# A nanobody against an antibiotic biosynthesis monooxygenase

A valine in one of the target's strands offers a binder two things at once: a greasy side chain to lean on and a backbone to hydrogen-bond with. It belongs to an antibiotic biosynthesis monooxygenase from a Hydrogenedentes bacterium. All structures and binding effects described here were computed, and none was measured.

Target sequence: MISVIAKIPLQEGKADEFTEAFKEVAKGVATEEGNFLYSLNFSKKEPDLAVIMERYQDKEALGVHSESDHYKAFGPRIKDLVAGPPEVVIMKEIIVA

Starting nanobody: QVQLVESGGGLVQAGGSLRLSCAASGRISRDWTIGWFRQAPGKERESVAAILLVLGYIHYADSVKGRFTISRDNSKNTVYLQMNSLKPEDTAVYYCAALESGFRTKPEDYDYWGQGTQVTVSS

This is the structural model for those sequences.
């Protein structure tokens, strides 16, 4: 199993617009057999930092996600909402309780 | 082990174009990031562009947005930097670098580095 954390800094006041774009891509992700988590998160201290948490069966499933029409459509919708480079961590799950 | 070799540098007039190539030998996975950095004489190495191969996250420095394009050849283990509308201030040694598993833009986060290729833009 693979876990992904993507931290995406947003322009001030863009969290709601980013959330609407995320709702659309999340509908598509729900159809991916190999996805087990796709959540959007904000903390109160960092209201303009979008955190996406993702879980995939393997690298093949991550590849299916990245080539999907719904994911390809997501990039253009958020292009003008971001404030800087994302930080992404891709990890192998070792132990899951 | 991964080895990175840059090519395509040279002398070009302002307003011209160059395409840099970063050829990787060894195993690069789709979850790696390839980045381009540059260092002008007397300056610190700075990020130019980066791409996370599997998820397609791309970053460009503000100074090159709209002029430079990072891309990958799916049939080869090669990443490109297309540099258009070149300016004298783009003169630098350009480095290709690789980051295993993730996306970062700071040079201190990268694991593997090429030897660099000189780009000189004359006025």
């Amino acid at each position: 199993m693979i876990s992904v954390i993507a931290k995406i800094p947003l322009q001030e006041g863009k969290a709601d617009e980013f959330t609407e774009a995320f709702k659309e891509v999340a509908k598509g992700v729900a159809t991916e057999e190999g996805n087990f988590l796709y959540s959007l998160n904000f903390s109160k201290k960092e209201p303009d930092l979008a955190v996406i948490m993702e879980r995939y069966q393997d690298k093949e499933a991550l590849g299916v996600h990245s080539e999907s029409d719904h994911y390809k459509a997501f990039g253009p919708r958020i292009k003008d909402l971001v404030a800087g480079p994302p930080e992404v961590v891709i990890m192998k799950e070792i132990i899951v309780a | 082990q991964v080895q990175l070799v840059e090519s395509g540098g040279g002398l070009v007039q302002a307003g011209g174009s160059l395409r840099l190539s970063c050829a990787a030998s060894g195993r690069i996975s789709r979850d790696w990031t390839i980045g381009w950095f540059r260092q002008a004489p007397g300056k610190e190495r700075e990020s130019v562009a980066a791409i996370l191969l599997v998820l397609g996250y791309i970053h460009y420095a503000d100074s090159v947005k709209g002029r430079f394009t990072i891309s990958r050849d799916n049939s080869k283990n090669t990443v490109y930097l297309q540099m258009n509308s070149l300016k004298p201030e783009d003169t630098a040694v350009y480095y290709c670098a690789a980051l295993e598993s993730g996306f970062r833009t700071k040079p201190e986060d990268y694991d593997y580095w090429g030897q660099g290729t000189q780009v000189t833009v004359s006025s």

Numbering runs sequentially along each chain, with no antibody scheme. That valine, Val88, lay in a target stretch running from Pro85 to Ile90, which the nanobody met with CDR2 and CDR3. CDR1 and CDR2 also reached a helical region containing the target's Lys59, Leu62 and Glu67. Each design was built on the best so far, the reference, and compared with it.

## 1. Val54→Asn

Val54→Asn in CDR2 weakened predicted binding. The valine had rested against the target's Leu62, with a backbone hydrogen bond to Ser66. The variant could not be placed reliably, but a polar amide is probably a poor neighbour for leucine.

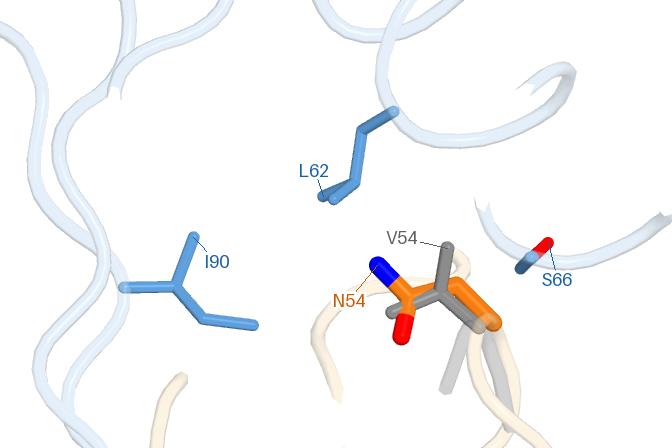
Val54→Asn overlaid on the earlier pose near Leu62, Ser66 and Ile90, with the old side chain gray, the new one orange and target residues blue. These views use one predicted model apiece and draw its polar contacts as dashes; the text follows the consensus of the predictions, so the two can differ.

## 2. Arg104→Gly

With Arg104→Gly in CDR3, computed binding went down sharply. The arginine had lain along the target's Glu87 and hydrogen-bonded to the Val88 backbone. No dependable pose emerged, and both the missing side chain and a floppier loop may have mattered.

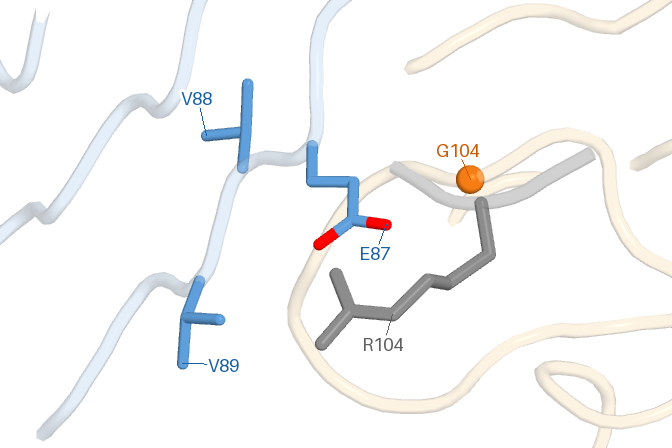
Arg104→Gly beside the target's Glu87, Val88 and Val89.

## 3. Tyr57→Ser

The CDR2 substitution Tyr57→Ser underperformed in silico. The ring had covered the target's Pro86 and Val88. Serine is likely too small and polar for that job, though the variant's position was uncertain.

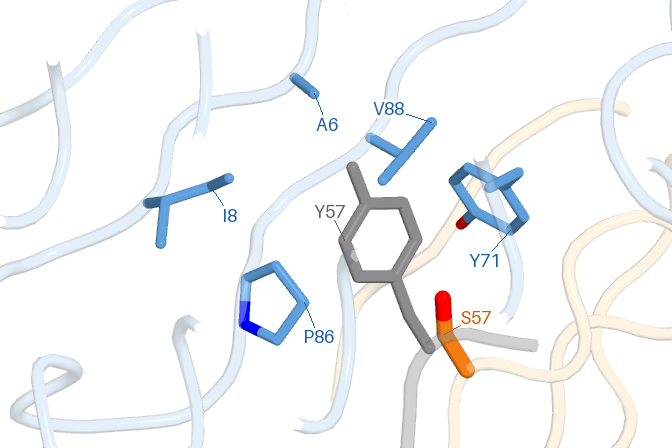
Tyr57→Ser with the target's Tyr71, Pro86 and Val88.

## 4. Asp31→Asn, Ser101→Gly and Phe103→Leu

Together, Asp31→Asn, Ser101→Gly and Phe103→Leu made the modelled interaction much weaker. In CDR1, Asp31 had formed a salt bridge with the target's Lys59. In CDR3, Ser101 had grazed the target's Ile90, while Phe103 sat on Pro86 and Val88. With a charge and a ring both gone and no trustworthy pose, the loss could not be pinned on one substitution.

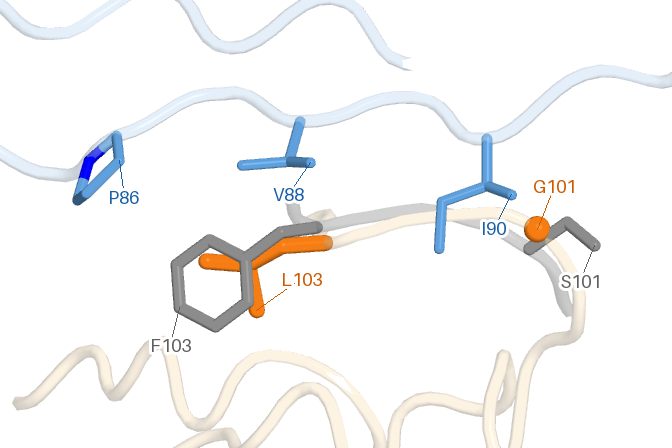
Phe103→Leu and Ser101→Gly near the target's Pro86, Val88 and Ile90.

## 5. Ser101→Asp

Ser101→Asp was predicted to boost binding. Where serine had only brushed the target's Ile90, aspartate settled against it and formed a backbone-to-backbone hydrogen bond. The nanobody's Leu55 also gained contact with the target's Tyr71. Since any residue here could supply those backbone atoms, the gain may have reflected a better-seated loop. This design became the reference.

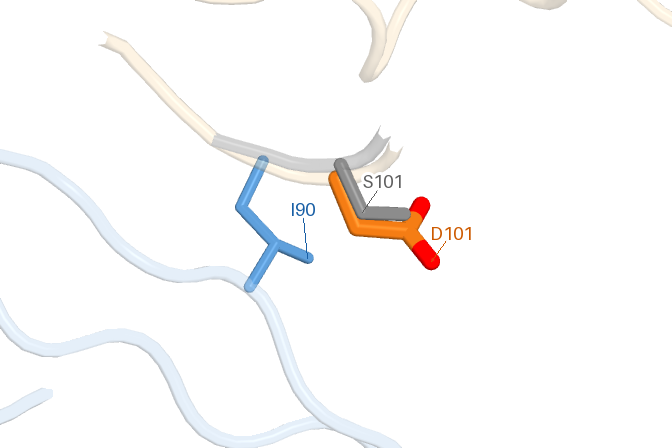
Ser101→Asp next to the target's Ile90.

## 6. Gly102→Tyr

Computed binding went up with Gly102→Tyr in CDR3. Glycine had hardly reached the target's Val88 and Val89, whereas tyrosine lay against Val89. Covering that nonpolar side chain apparently outweighed the loss of the Leu55 contact with the target's Tyr71. The tyrosine was carried forward.

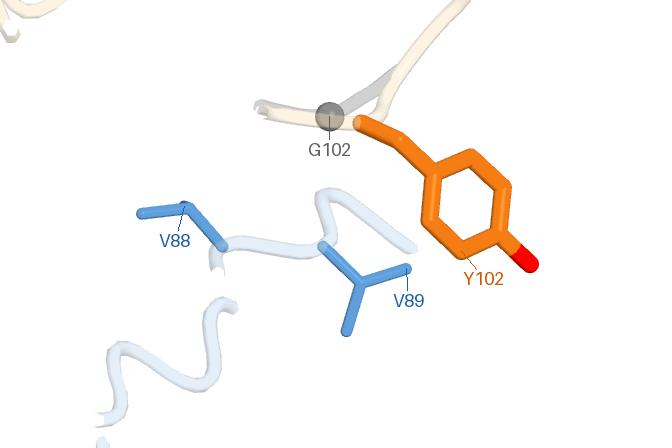
Gly102→Tyr beside the target's Val88 and Val89.

## 7. Asp31→Gly, Leu52→Asn and Tyr57→His

The combination of Asp31→Gly, Leu52→Asn and Tyr57→His badly underperformed in silico. It removed the Asp31 salt bridge to the target's Lys59 and made two CDR2 residues more polar: Leu52, which had touched the target's Val88 and Ile90, and Tyr57, over Pro86 and Val88. Any of these could have hurt, and the variant found no reliable pose.

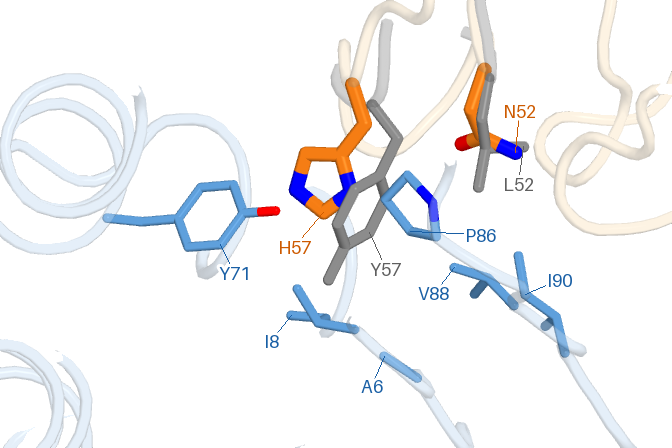
Tyr57→His and Leu52→Asn overlaid on the earlier pose near the target's Pro86, Val88 and Ile90.

## 8. Val54→Ile

Val54→Ile left predicted binding about level. Isoleucine, similarly branched and nonpolar, kept the contact with the target's Leu62 and the backbone bond to Ser66. The nanobody's Asp31 drew closer to the target's Lys59, to no clear benefit. The reference kept valine.

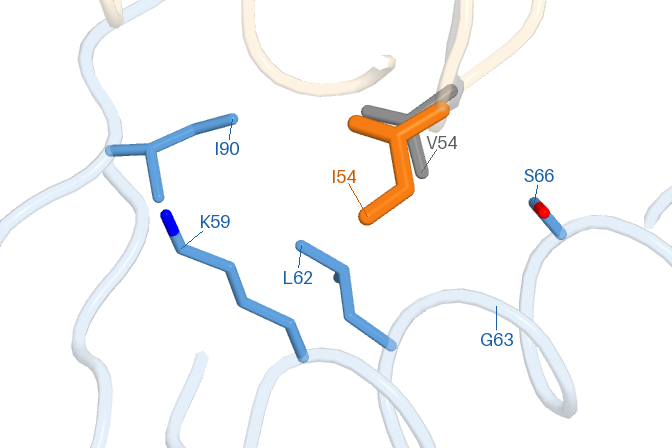
Val54→Ile among the target's Lys59, Leu62, Gly63 and Ser66.

## 9. Asp101→Leu

The modelled interaction was essentially unchanged by Asp101→Leu. Leucine preserved the backbone bond to the target's Ile90 and nestled against that residue. Such different side chains faring alike suggested that the backbone mattered most here. Aspartate stayed.

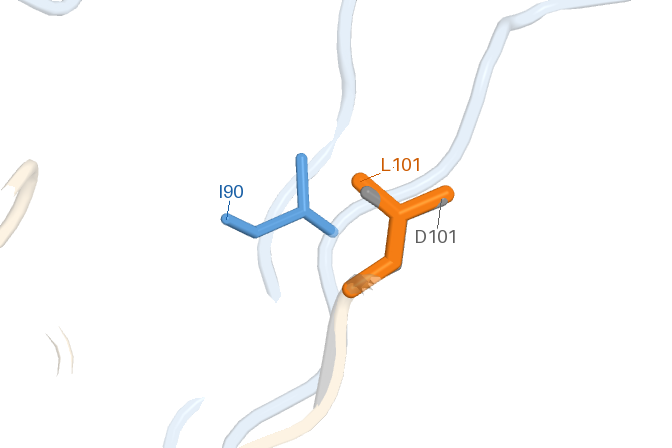
Asp101→Leu next to the target's Ile90.

## 10. Val54→Ile, Leu55→Tyr and Tyr57→Leu

Making Val54→Ile, Leu55→Tyr and Tyr57→Leu together in CDR2 strengthened predicted binding. Leu55 had touched the target's Leu62 and made a backbone hydrogen bond to Tyr71. Tyrosine kept both, reached the target's Val4, Ala6 and Val88, and both contacted and hydrogen-bonded to the target's Glu54. A ring tipped with a hydroxyl suits such a greasy recess containing an acid.

Leu57 still covered the target's Pro86 and Val88. The target's Lys59 gained a contact with Ile54 and a salt bridge with Asp101, while the nanobody's Leu52 lost touch with Val88. Tyr55 is a tempting explanation for the gain, but it was never tested alone. All three substitutions entered the reference.

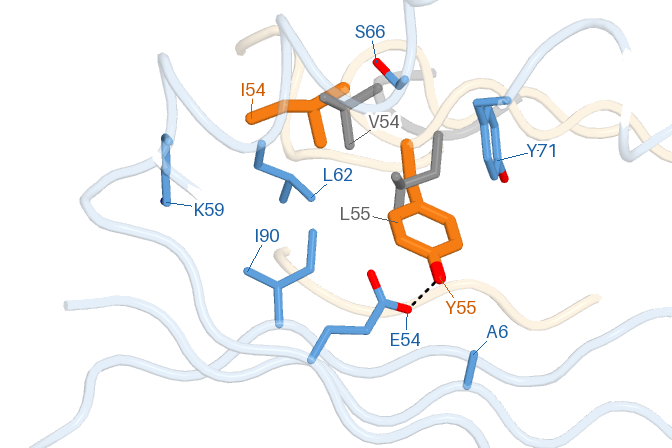
Leu55→Tyr and Val54→Ile with the target's Ala6, Glu54, Lys59, Leu62 and Tyr71.

## 11. Phe103→Leu

On its own, Phe103→Leu was predicted to diminish binding greatly. Leucine retained the contacts with the target's Pro86 and Val88, backbone bond included. CDR2 shifted, however: despite new contacts at Leu52 and Ile54, Tyr55 lost its snug fit against the target's Glu54 and its bond to Tyr71, and Leu57 left Pro86. The phenyl ring may have helped brace the neighbouring loop.

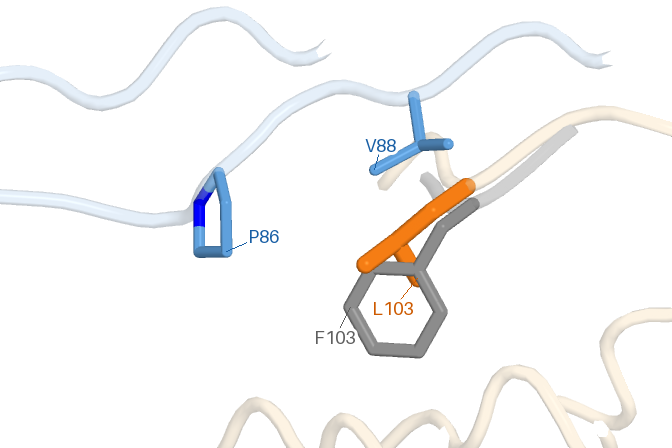
Phe103→Leu over the target's Pro86 and Val88.

## 12. Leu57→Gly

Computed binding fell steeply with Leu57→Gly. Leucine had covered the target's Pro86 and Val88, while glycine made no lasting contact. As with serine earlier, the position seemed to need nonpolar bulk.

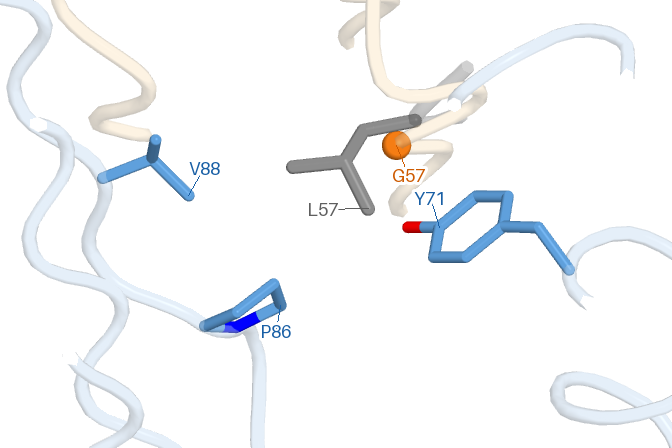
Leu57→Gly near the target's Tyr71, Pro86 and Val88.

## 13. Leu57→Tyr, Asp101→Ser and Tyr102→Gly

Restoring three starting residues through Leu57→Tyr, Asp101→Ser and Tyr102→Gly made predicted binding far weaker. Tyr57 touched the target's Pro86 but not Val88. Positions 101 and 102 now only skimmed the target strand, giving up the Lys59 salt bridge, the Ile90 backbone bond and the hold on Val89. Tyr55 also slipped from the target's Val4 and Glu54, and new CDR1 contacts did not compensate. The damage could not be divided among the three.

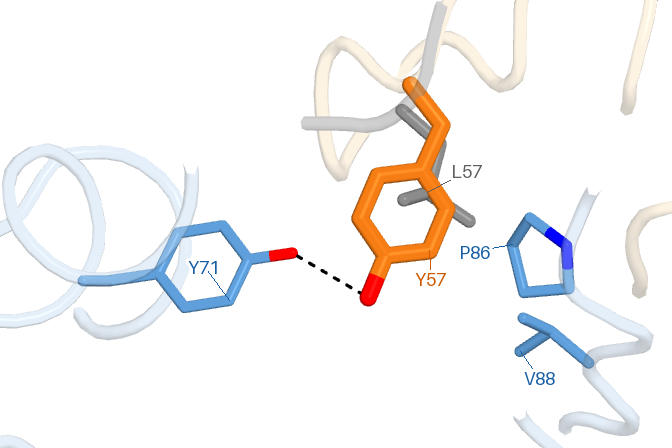
Leu57→Tyr near the target's Tyr71, Pro86 and Val88.

## 14. Asp101→Ser

Alone, Asp101→Ser made little difference to computed binding. Serine gave up the salt bridge to the target's Lys59 and the close fit against Ile90, but kept the backbone bond. Unlike in the starting design, the loop may now have been held in place by other residues, perhaps Tyr102. The reference retained aspartate.

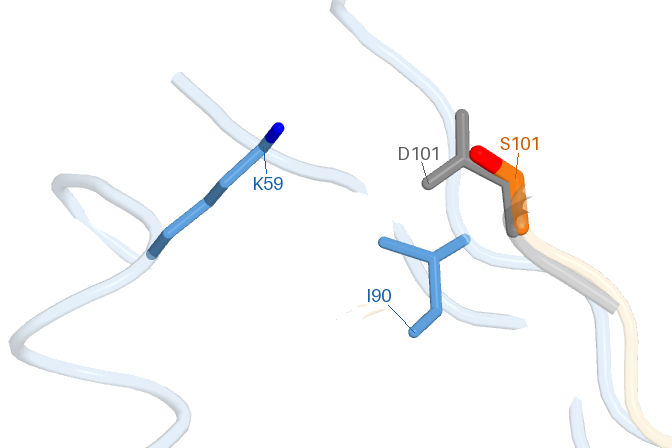
Asp101→Ser with the target's Lys59 and Ile90.

## 15. Ile54→Thr

The modelled interaction became much weaker with Ile54→Thr. Threonine kept the target's Leu62 and the Ser66 backbone bond but lost Lys59. Valine had also lacked that contact and matched isoleucine in design 8, so polarity is the likelier cause, in keeping with the asparagine result.

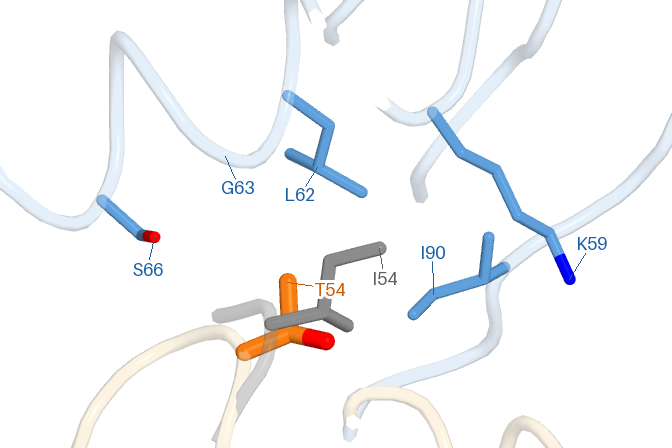
Ile54→Thr among the target's Lys59, Leu62, Gly63 and Ser66.

## 16. Arg104→Gln

Arg104→Gln underperformed in silico. Glutamine scarcely reached the target's Glu87 and lost the hydrogen bond to the Val88 backbone. Arginine's length, and perhaps its positive charge beside an acid, seemed hard to replace.

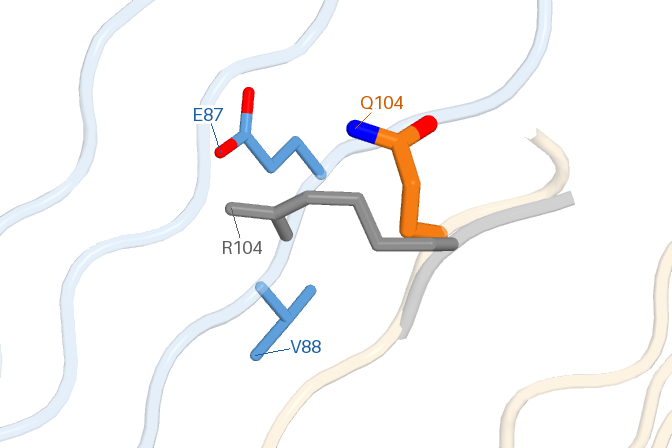
Arg104→Gln beside the target's Glu87 and Val88.

## 17. Asp101→Leu, Phe103→Leu and Thr105→Asp

Predicted binding was weaker with Asp101→Leu, Phe103→Leu and Thr105→Asp, all in CDR3. Leu101 gave up the salt bridge to the target's Lys59, and Leu103 held Val88 but lost Pro86. Asp105 still touched the target's Pro85, as threonine had, but brought a negative charge close to Glu87. Design 11 makes Leu103 a suspect, though the contacts do not explain why this combination suffered less.

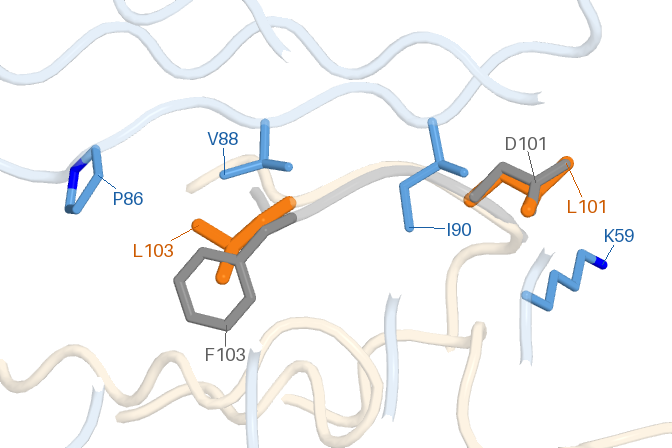
Asp101→Leu and Phe103→Leu with the target's Lys59, Pro86, Val88 and Ile90.

## What the target wants

The best overall was design 10, carrying Val54→Ile, Leu55→Tyr, Tyr57→Leu, Ser101→Asp and Gly102→Tyr. Its predicted binding was far stronger than the starting nanobody's, and its interface was modelled with confidence.

Final nanobody: QVQLVESGGGLVQAGGSLRLSCAASGRISRDWTIGWFRQAPGKERESVAAILLIYGLIHYADSVKGRFTISRDNSKNTVYLQMNSLKPEDTAVYYCAALEDYFRTKPEDYDYWGQGTQVTVSS

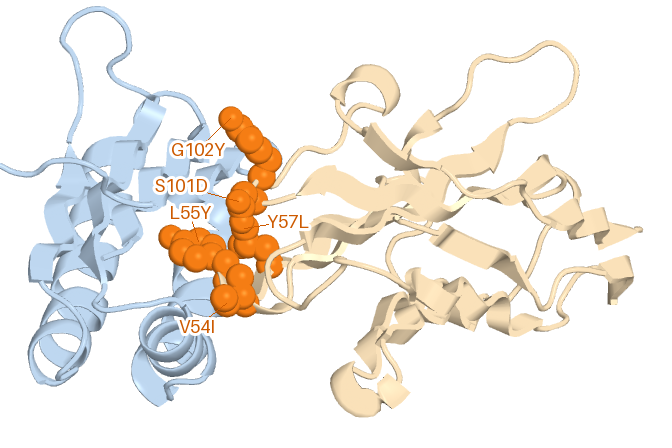
The final complex, with the target pale blue, the nanobody pale orange and side chains that differ from the start as orange spheres.

The predictions favor a CDR3 that runs along the target strand, with backbone bonds from position 101 to Ile90 and from 103 to Val88. They favor tyrosine at 102 over the target's Val89, phenylalanine at 103 over Pro86 and Val88, and arginine at 104 beside Glu87. Once the loop was seated, position 101 tolerated acidic, nonpolar or small polar side chains.

In CDR2, they favor valine or isoleucine at 54 against the target's Leu62, and a sizeable nonpolar residue at 57. The best design also had tyrosine at 55 reaching the target's Glu54, and CDR1 salt bridges from Arg30 to Glu67 and from Asp31 to Lys59, although none of these was tested alone.

The predictions argue against polar residues at nanobody position 54, tiny ones at 57, leucine at 103, shorter side chains at 104 and, more tentatively, an acid at 105 near the target's Glu87.